Biochemist: The target is a hydrogenase expression/formation protein from Pseudomonadota.

Target sequence: MNADTPSPSLRRLLQMPGIAALGQDDVEGFTAHGLTALFFTGNPTRYPEIDDLAVVLPELLKEFPDKFRVGVIDPDVERKLAVRFKVSVRPTLLFLRDGAVVLSLPRMRDWAVYIEEINKILSPERAA

Starting nanobody, numbered sequentially along the chain: QVQLVESGGGLVQAGGSLRLSCAASGRTSDIAMYGWFRQAPGKEREFVAVVFPASGYTDYAHSVKGRFTISRDNAKNTVYLQMNSLKPEDTAVYYCAVISIDESAREEDYWGQGTQVTVSS

Predicted starting complex, target first:
Amino acid sequence: MNADTPSPSLRRLLQMPGIAALGQDDVEGFTAHGLTALFFTGNPTRYPEIDDLAVVLPELLKEFPDKFRVGVIDPDVERKLAVRFKVSVRPTLLFLRDGAVVLSLPRMRDWAVYIEEINKILSPERAA
Amino acid sequence: QVQLVESGGGLVQAGGSLRLSCAASGRTSDIAMYGWFRQAPGKEREFVAVVFPASGYTDYAHSVKGRFTISRDNAKNTVYLQMNSLKPEDTAVYYCAVISIDESAREEDYWGQGTQVTVSS
């Protein structure tokens, strides 16, 4: 019944170069190689932090140029994928390396948290 | 179209407080983010604080967390930065900025003219 149009912030995000909209059969191919981030959305009227992350995510890509790709999960397939990846909270930003989950960030987070956690998965052996 | 006017800067002794204001006018209903940034002479502009109107979420640079508080008066379209326990290192021009995203998903960034904050020993 609710054929929701994406919010202005989500529509802006989806128009940007390097941001993919992922439908039913796109996720496996998208996540198979390299570092990718899946953006699990939902209803931003109910969960307004979804729009906050949509505003922030392009800035994260600028901070890590050419380090990862972003896919926004189509609402029509999001429930099935959320069960598969054990995502229970929206928004969630889920990072996969070569198809395997390496980082899950539920809810809106402080900028420093995104920077620190992404740096860890980009350079894990430098933590020592 | 959004216009931003900062005020509240000035000279203050270390340990003192100031409250900056940023009055927004124009199409303020499309504002998706309010931020405060600062730039000291010879340095790059740096993030200070942000508030997202949709959720009320706030975030702060590590160097100001616990000392500065961003807040918003929705009725006046004004965002504030309460700066407590000021240090000489906080000396900078402080800028208000917004990201506006309209119903056509068009993004525009707007900046104020800046207000000088000087913290003396």

Structural biologist: Every structure and binding outcome here is a prediction, with no measurement behind it.

Biochemist: Would you expect the nanobody with D102N and E107D to bind less well than the starting sequence?

Structural biologist: Yes, much weaker binding is predicted, with no reliable pose. In the parent's CDR3, D102 only grazes target P8, while E107 lies against target R12 and forms a salt bridge with it. The shorter aspartate may not reach as well, though either replacement could be responsible.

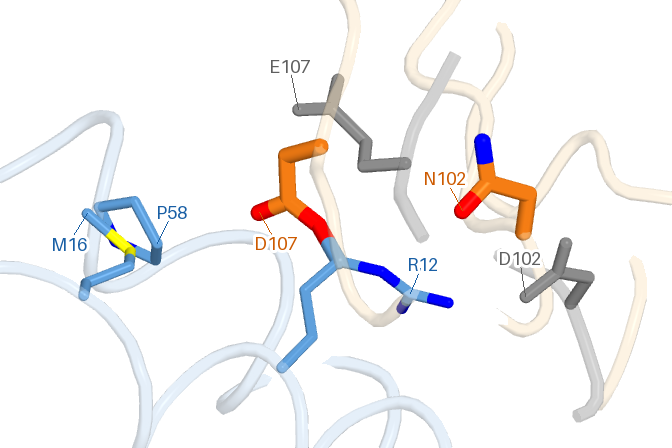
E107D and D102N near target R12, M16 and P58, with old side chains gray, new ones orange and target residues blue. These views use one predicted model apiece and draw its polar contacts as dashes; a bond that most other predictions lack is treated as absent in the text.

Biochemist: What's the verdict on R106S with D109K?

Structural biologist: Favorable: stronger predicted binding. Neither CDR3 position holds a steady contact in the parent, and S106 still has none. K109, however, forms a salt bridge with target E59, despite lying near the positive target K62. That pairing plausibly helps, and this candidate becomes the parent sequence.

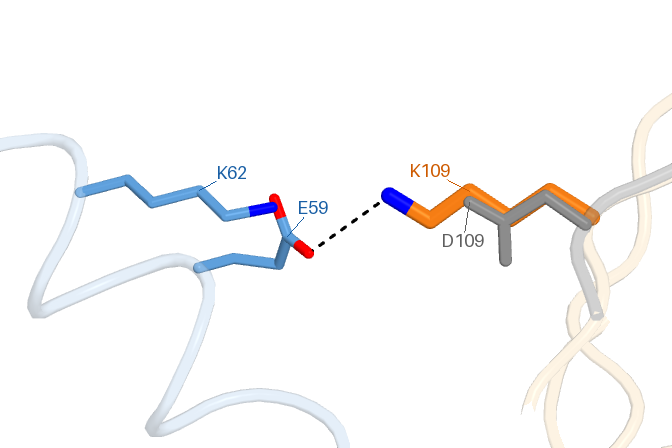
D109K with target E59 and K62.

Biochemist: If you tried D59I and S104N, what would you anticipate?

Structural biologist: A steep predicted decline, without a convincing pose. Binder D59, in CDR2, rests against target D110 despite their shared charge, and hydrogen-bonds to the backbone of target W111. An isoleucine side chain cannot make that bond. S104 only brushes target R11 and Q15, so I suspect D59I more.

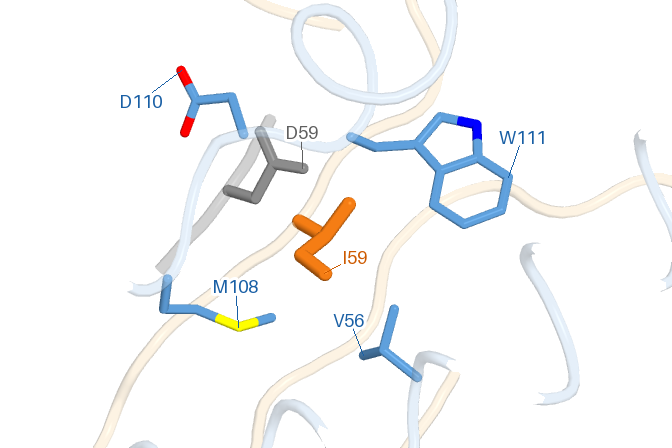
D59I with target V56, M108, D110 and W111.

Biochemist: Is it fair to say that Y57N, D59N and D102W together outperform the parent sequence?

Structural biologist: No, the candidate is predicted to underperform badly, and its placement is uncertain. Y57, in CDR2, lies against target M108 and R109 and hydrogen-bonds to target D110, including its backbone. Asparagine lacks that reach and surface. With D59 also altered and a bulky tryptophan near target P8, the causes cannot be separated.

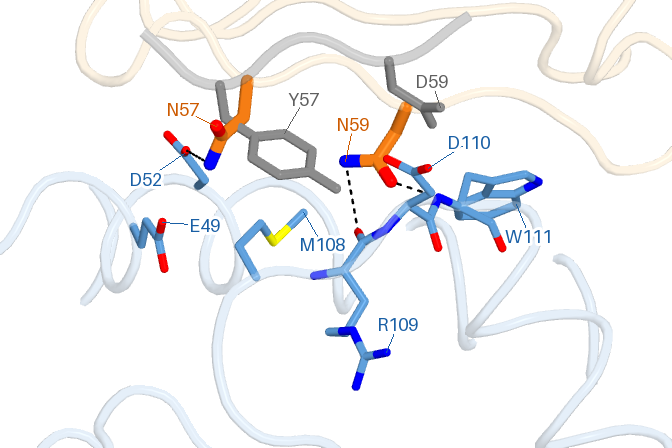
D59N and Y57N with target E49, D52, M108, R109, D110 and W111.

Biochemist: Would you expect F52G, I101P and S104R to weaken binding?

Structural biologist: Yes, greatly, and the prediction settles on no dependable pose. Binder F52 covers target D52, V55, V56 and M108, while I101 nestles against target P8, S9 and R12. Glycine removes the ring and proline constrains the CDR3 backbone, so both patches probably suffer. R104 also adds positive charge near target R11.

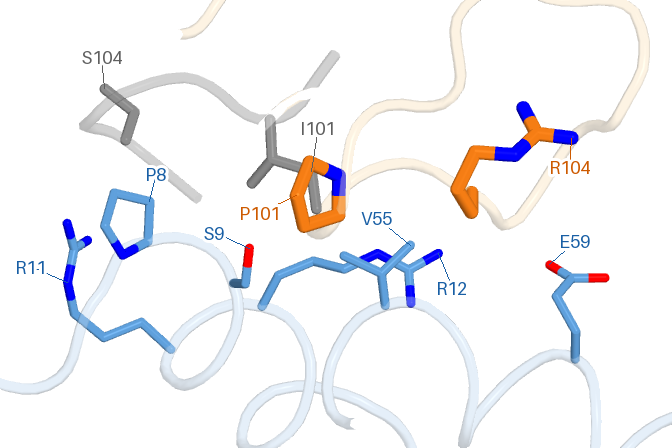
I101P and S104R laid onto the parent's pose, with target P8, S9, R11, R12, V55 and E59.

Biochemist: How do you judge E103P with E108D?

Structural biologist: Favorably: predicted binding is stronger. P103 gives up the glutamate's salt bridge and backbone hydrogen bond to target R11, but binder D108 forms a salt bridge with target R12, where E108 has no steady partner. Binder A105 and E107 lose their packing in that area, while I99 gains contact with target E59. CDR3 appears to settle differently, and both replacements enter the parent sequence.

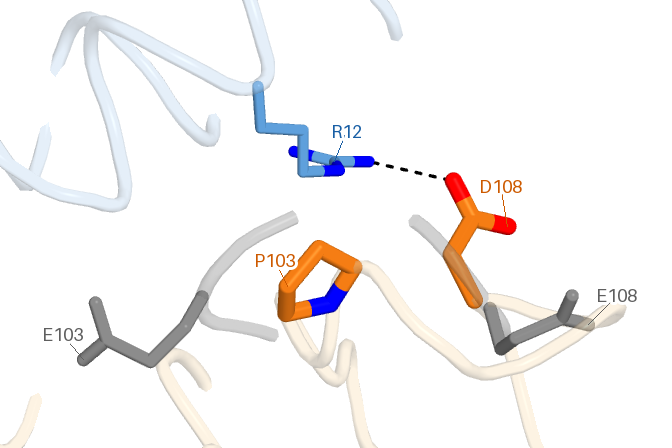
E103P and E108D with target R12, the old binder laid onto the new pose.

Biochemist: What would you anticipate from A54L, D59V and I101G?

Structural biologist: A large predicted decline, with no trustworthy pose. Valine cannot reproduce D59's hydrogen bond to target W111, and glycine strips away the side chain that meets target P8, S9 and R12. Leucine adds bulk where A54 skims target P48, D51 and D52. Any of these could contribute.

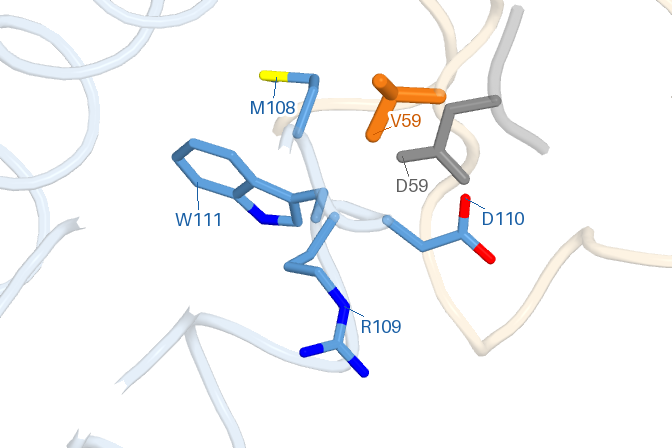
D59V with target M108, R109, D110 and W111.

Biochemist: Does the candidate with Y57D and D108I outperform the parent sequence?

Structural biologist: No, it falls far short in the prediction and cannot be placed with confidence. D57 trades the tyrosine ring for a negative charge near target D110 and E49, which likely repel it. I108 also cannot keep the salt bridge to target R12.

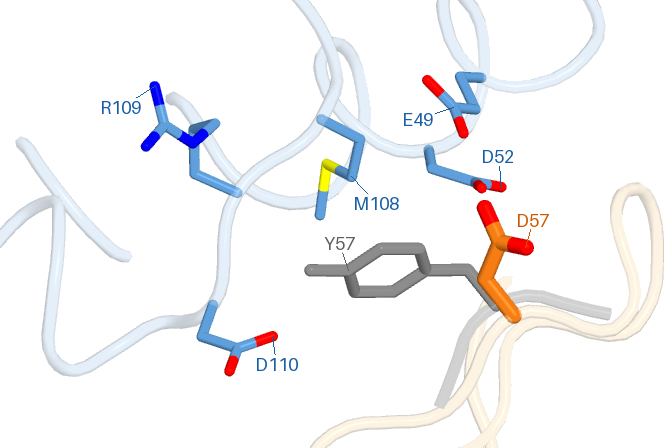
Y57D laid onto the parent's pose, with target E49, D52, M108, R109 and D110.

Biochemist: Would you expect weaker binding with P53R, T58L and S104D?

Structural biologist: No, better binding is expected, and all three pass into the parent sequence. In CDR2, R53 gains only a glancing contact with target D52, and L58, like the threonine, hardly meets target D110. Position 104 has no steady partner either way. Binder A54 now rests on target P48, but these small changes don't clearly explain the gain.

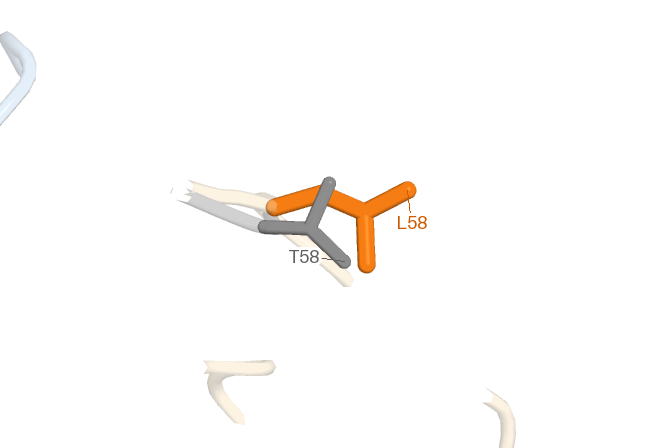
T58L, with no target residue close enough to be drawn.

Biochemist: What's the verdict on R53N, A54V and L58P?

Structural biologist: Unfavorable: much weaker predicted binding. V54 keeps the contact with target P48, but N53 and P58 lose their predecessors' faint ones. Binder S55 slips off target P48 and E49, and Y57 off target R109, which suggests a distorted CDR2. New packing of binder F47 on target W111 and binder D108 on target R12 apparently fails to compensate.

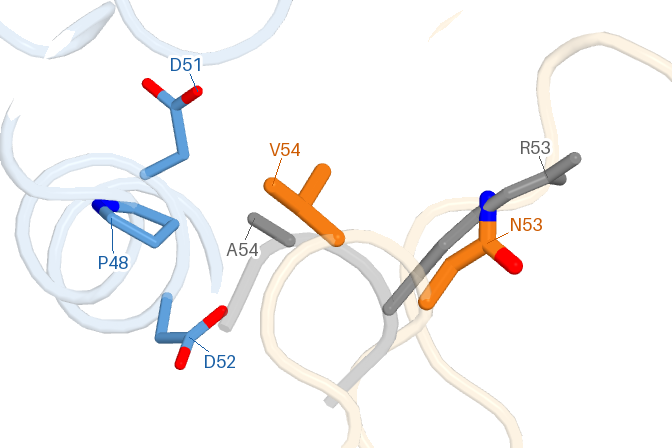
A54V and R53N with target P48, D51 and D52.

Biochemist: If you tried R53Y, Y57R and I99Y, what would you anticipate?

Structural biologist: A sharp predicted decline. R57 still lies on target M108 and R109, and forms salt bridges with target E49 and D110 in place of the tyrosine's hydrogen bonds. Y53 has no steady contact, Y99 keeps target V55 but loses E59, and binder F52 leaves target V55. Binder D102 gains a backbone hydrogen bond to target R12. Complementary charges alone seem insufficient here.

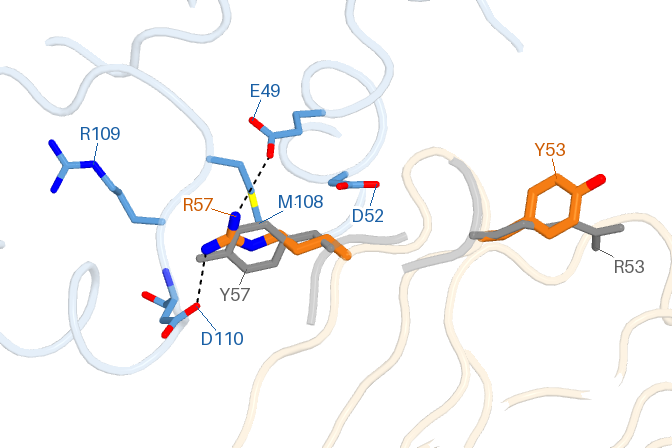
Y57R and R53Y with target E49, D52, M108, R109 and D110.

Biochemist: Is it fair to say that Y57H with I101R beats the parent sequence?

Structural biologist: No, it is predicted to bind far less well. H57 retains target M108 and a hydrogen bond to D110, but loses R109 and the bond to D110's backbone. R101 meets target S9 and V55, abandoning P8 and R12. Histidine seems only a partial substitute, and arginine may sit poorly near the positive target R12.

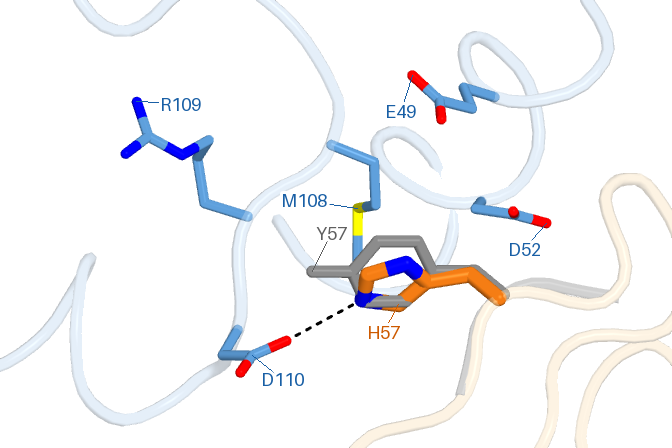
Y57H with target E49, D52, M108, R109 and D110.

Biochemist: Would you expect Y57L and I99L to weaken binding?

Structural biologist: Yes, weaker binding is predicted. L57 touches target E49 and M108 but loses R109 and, lacking a polar tip, the hydrogen bonds to D110. L99 keeps target V55 without E59, and binder F52 again leaves target V55. Hydrophobic bulk probably does only part of the tyrosine's job.

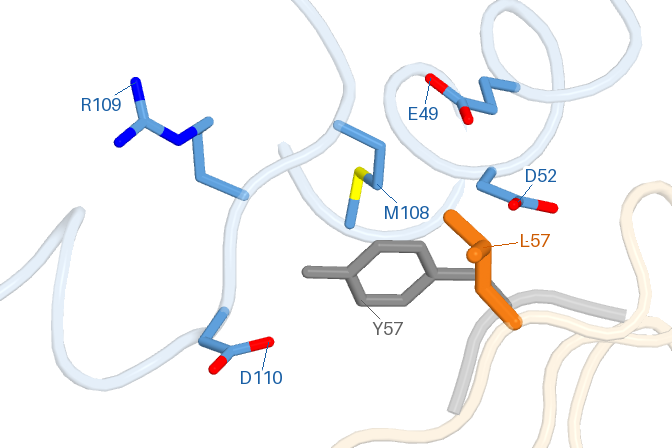
Y57L with target E49, D52, M108, R109 and D110.

Biochemist: And the verdict on Y57M with L58F?

Structural biologist: Unfavorable: far weaker predicted binding. M57 touches only target E49, giving up M108, R109 and D110, while F58 stays as peripheral as the leucine. Binder D108 gains packing on target R12, but F52 loses target V55. The missing tyrosine contacts are the likelier cause.

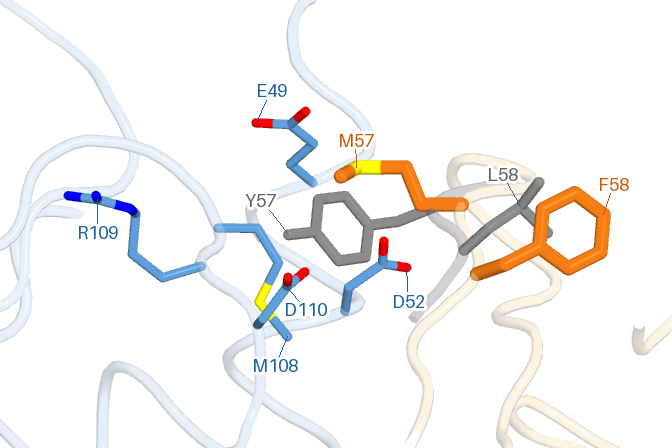
Y57M and L58F with target E49, D52, M108, R109 and D110.

Biochemist: What would you anticipate from F52Y and I99H?

Structural biologist: Essentially no predicted change, so the parent sequence stays. Y52 keeps an aromatic ring on target D52, V56 and M108, though not V55. H99 holds target V55 but loses E59. Binder A54 gains a backbone hydrogen bond to target D52, and binder D108 no longer sits near the like-charged target E59. Gains and losses may cancel.

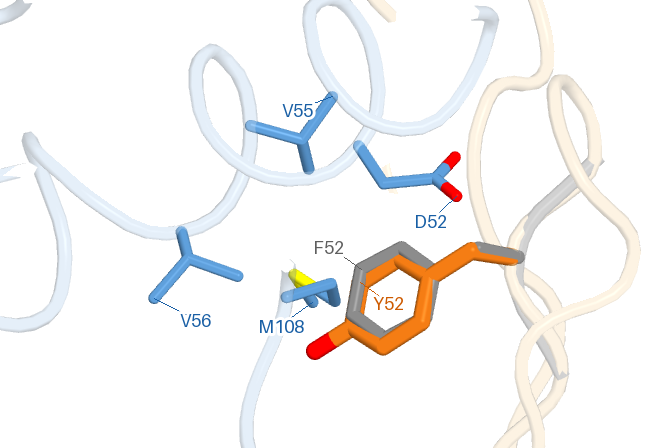
F52Y with target D52, V55, V56 and M108.

Biochemist: Which design comes out best overall?

Structural biologist: The one carrying P53R, T58L, E103P, S104D, R106S, E108D and D109K. It has a confidently modelled interface and is predicted to bind far better than the start.

Its sequence: QVQLVESGGGLVQAGGSLRLSCAASGRTSDIAMYGWFRQAPGKEREFVAVVFRASGYLDYAHSVKGRFTISRDNAKNTVYLQMNSLKPEDTAVYYCAVISIDPDASEDKYWGQGTQVTVSS

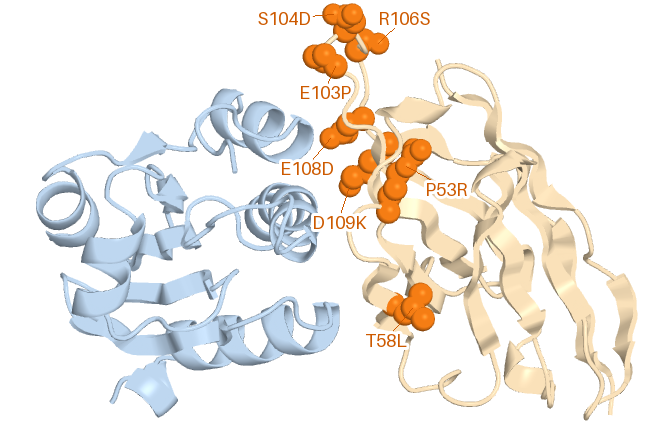
The final complex, with the target pale blue, the binder pale orange and side chains that differ from the start as orange spheres.

Biochemist: So what does this target want from a binder?

Structural biologist: In CDR2, the predictions favor an aromatic ring at 52 over target D52, V56 and M108, and tyrosine at 57, combining packing with hydrogen bonds to target D110. They favor small residues at 54 and 55 beside target P48, with S55 hydrogen-bonding to target D52. Binder D59 bonds to the target W111 backbone, while framework K65 pairs with target D110.

In CDR3, they favor isoleucine at 101 against target P8, S9 and R12, aspartate at 108 for target R12, and lysine at 109 for target E59. Position 99 joins binder A32 on target V55 and may tolerate some variation.

Avoid giving up binder Y57, D59 or I101, or removing the ring at 52: every candidate doing so is predicted to bind worse. Since replacements always come in groups, these individual roles remain inferences.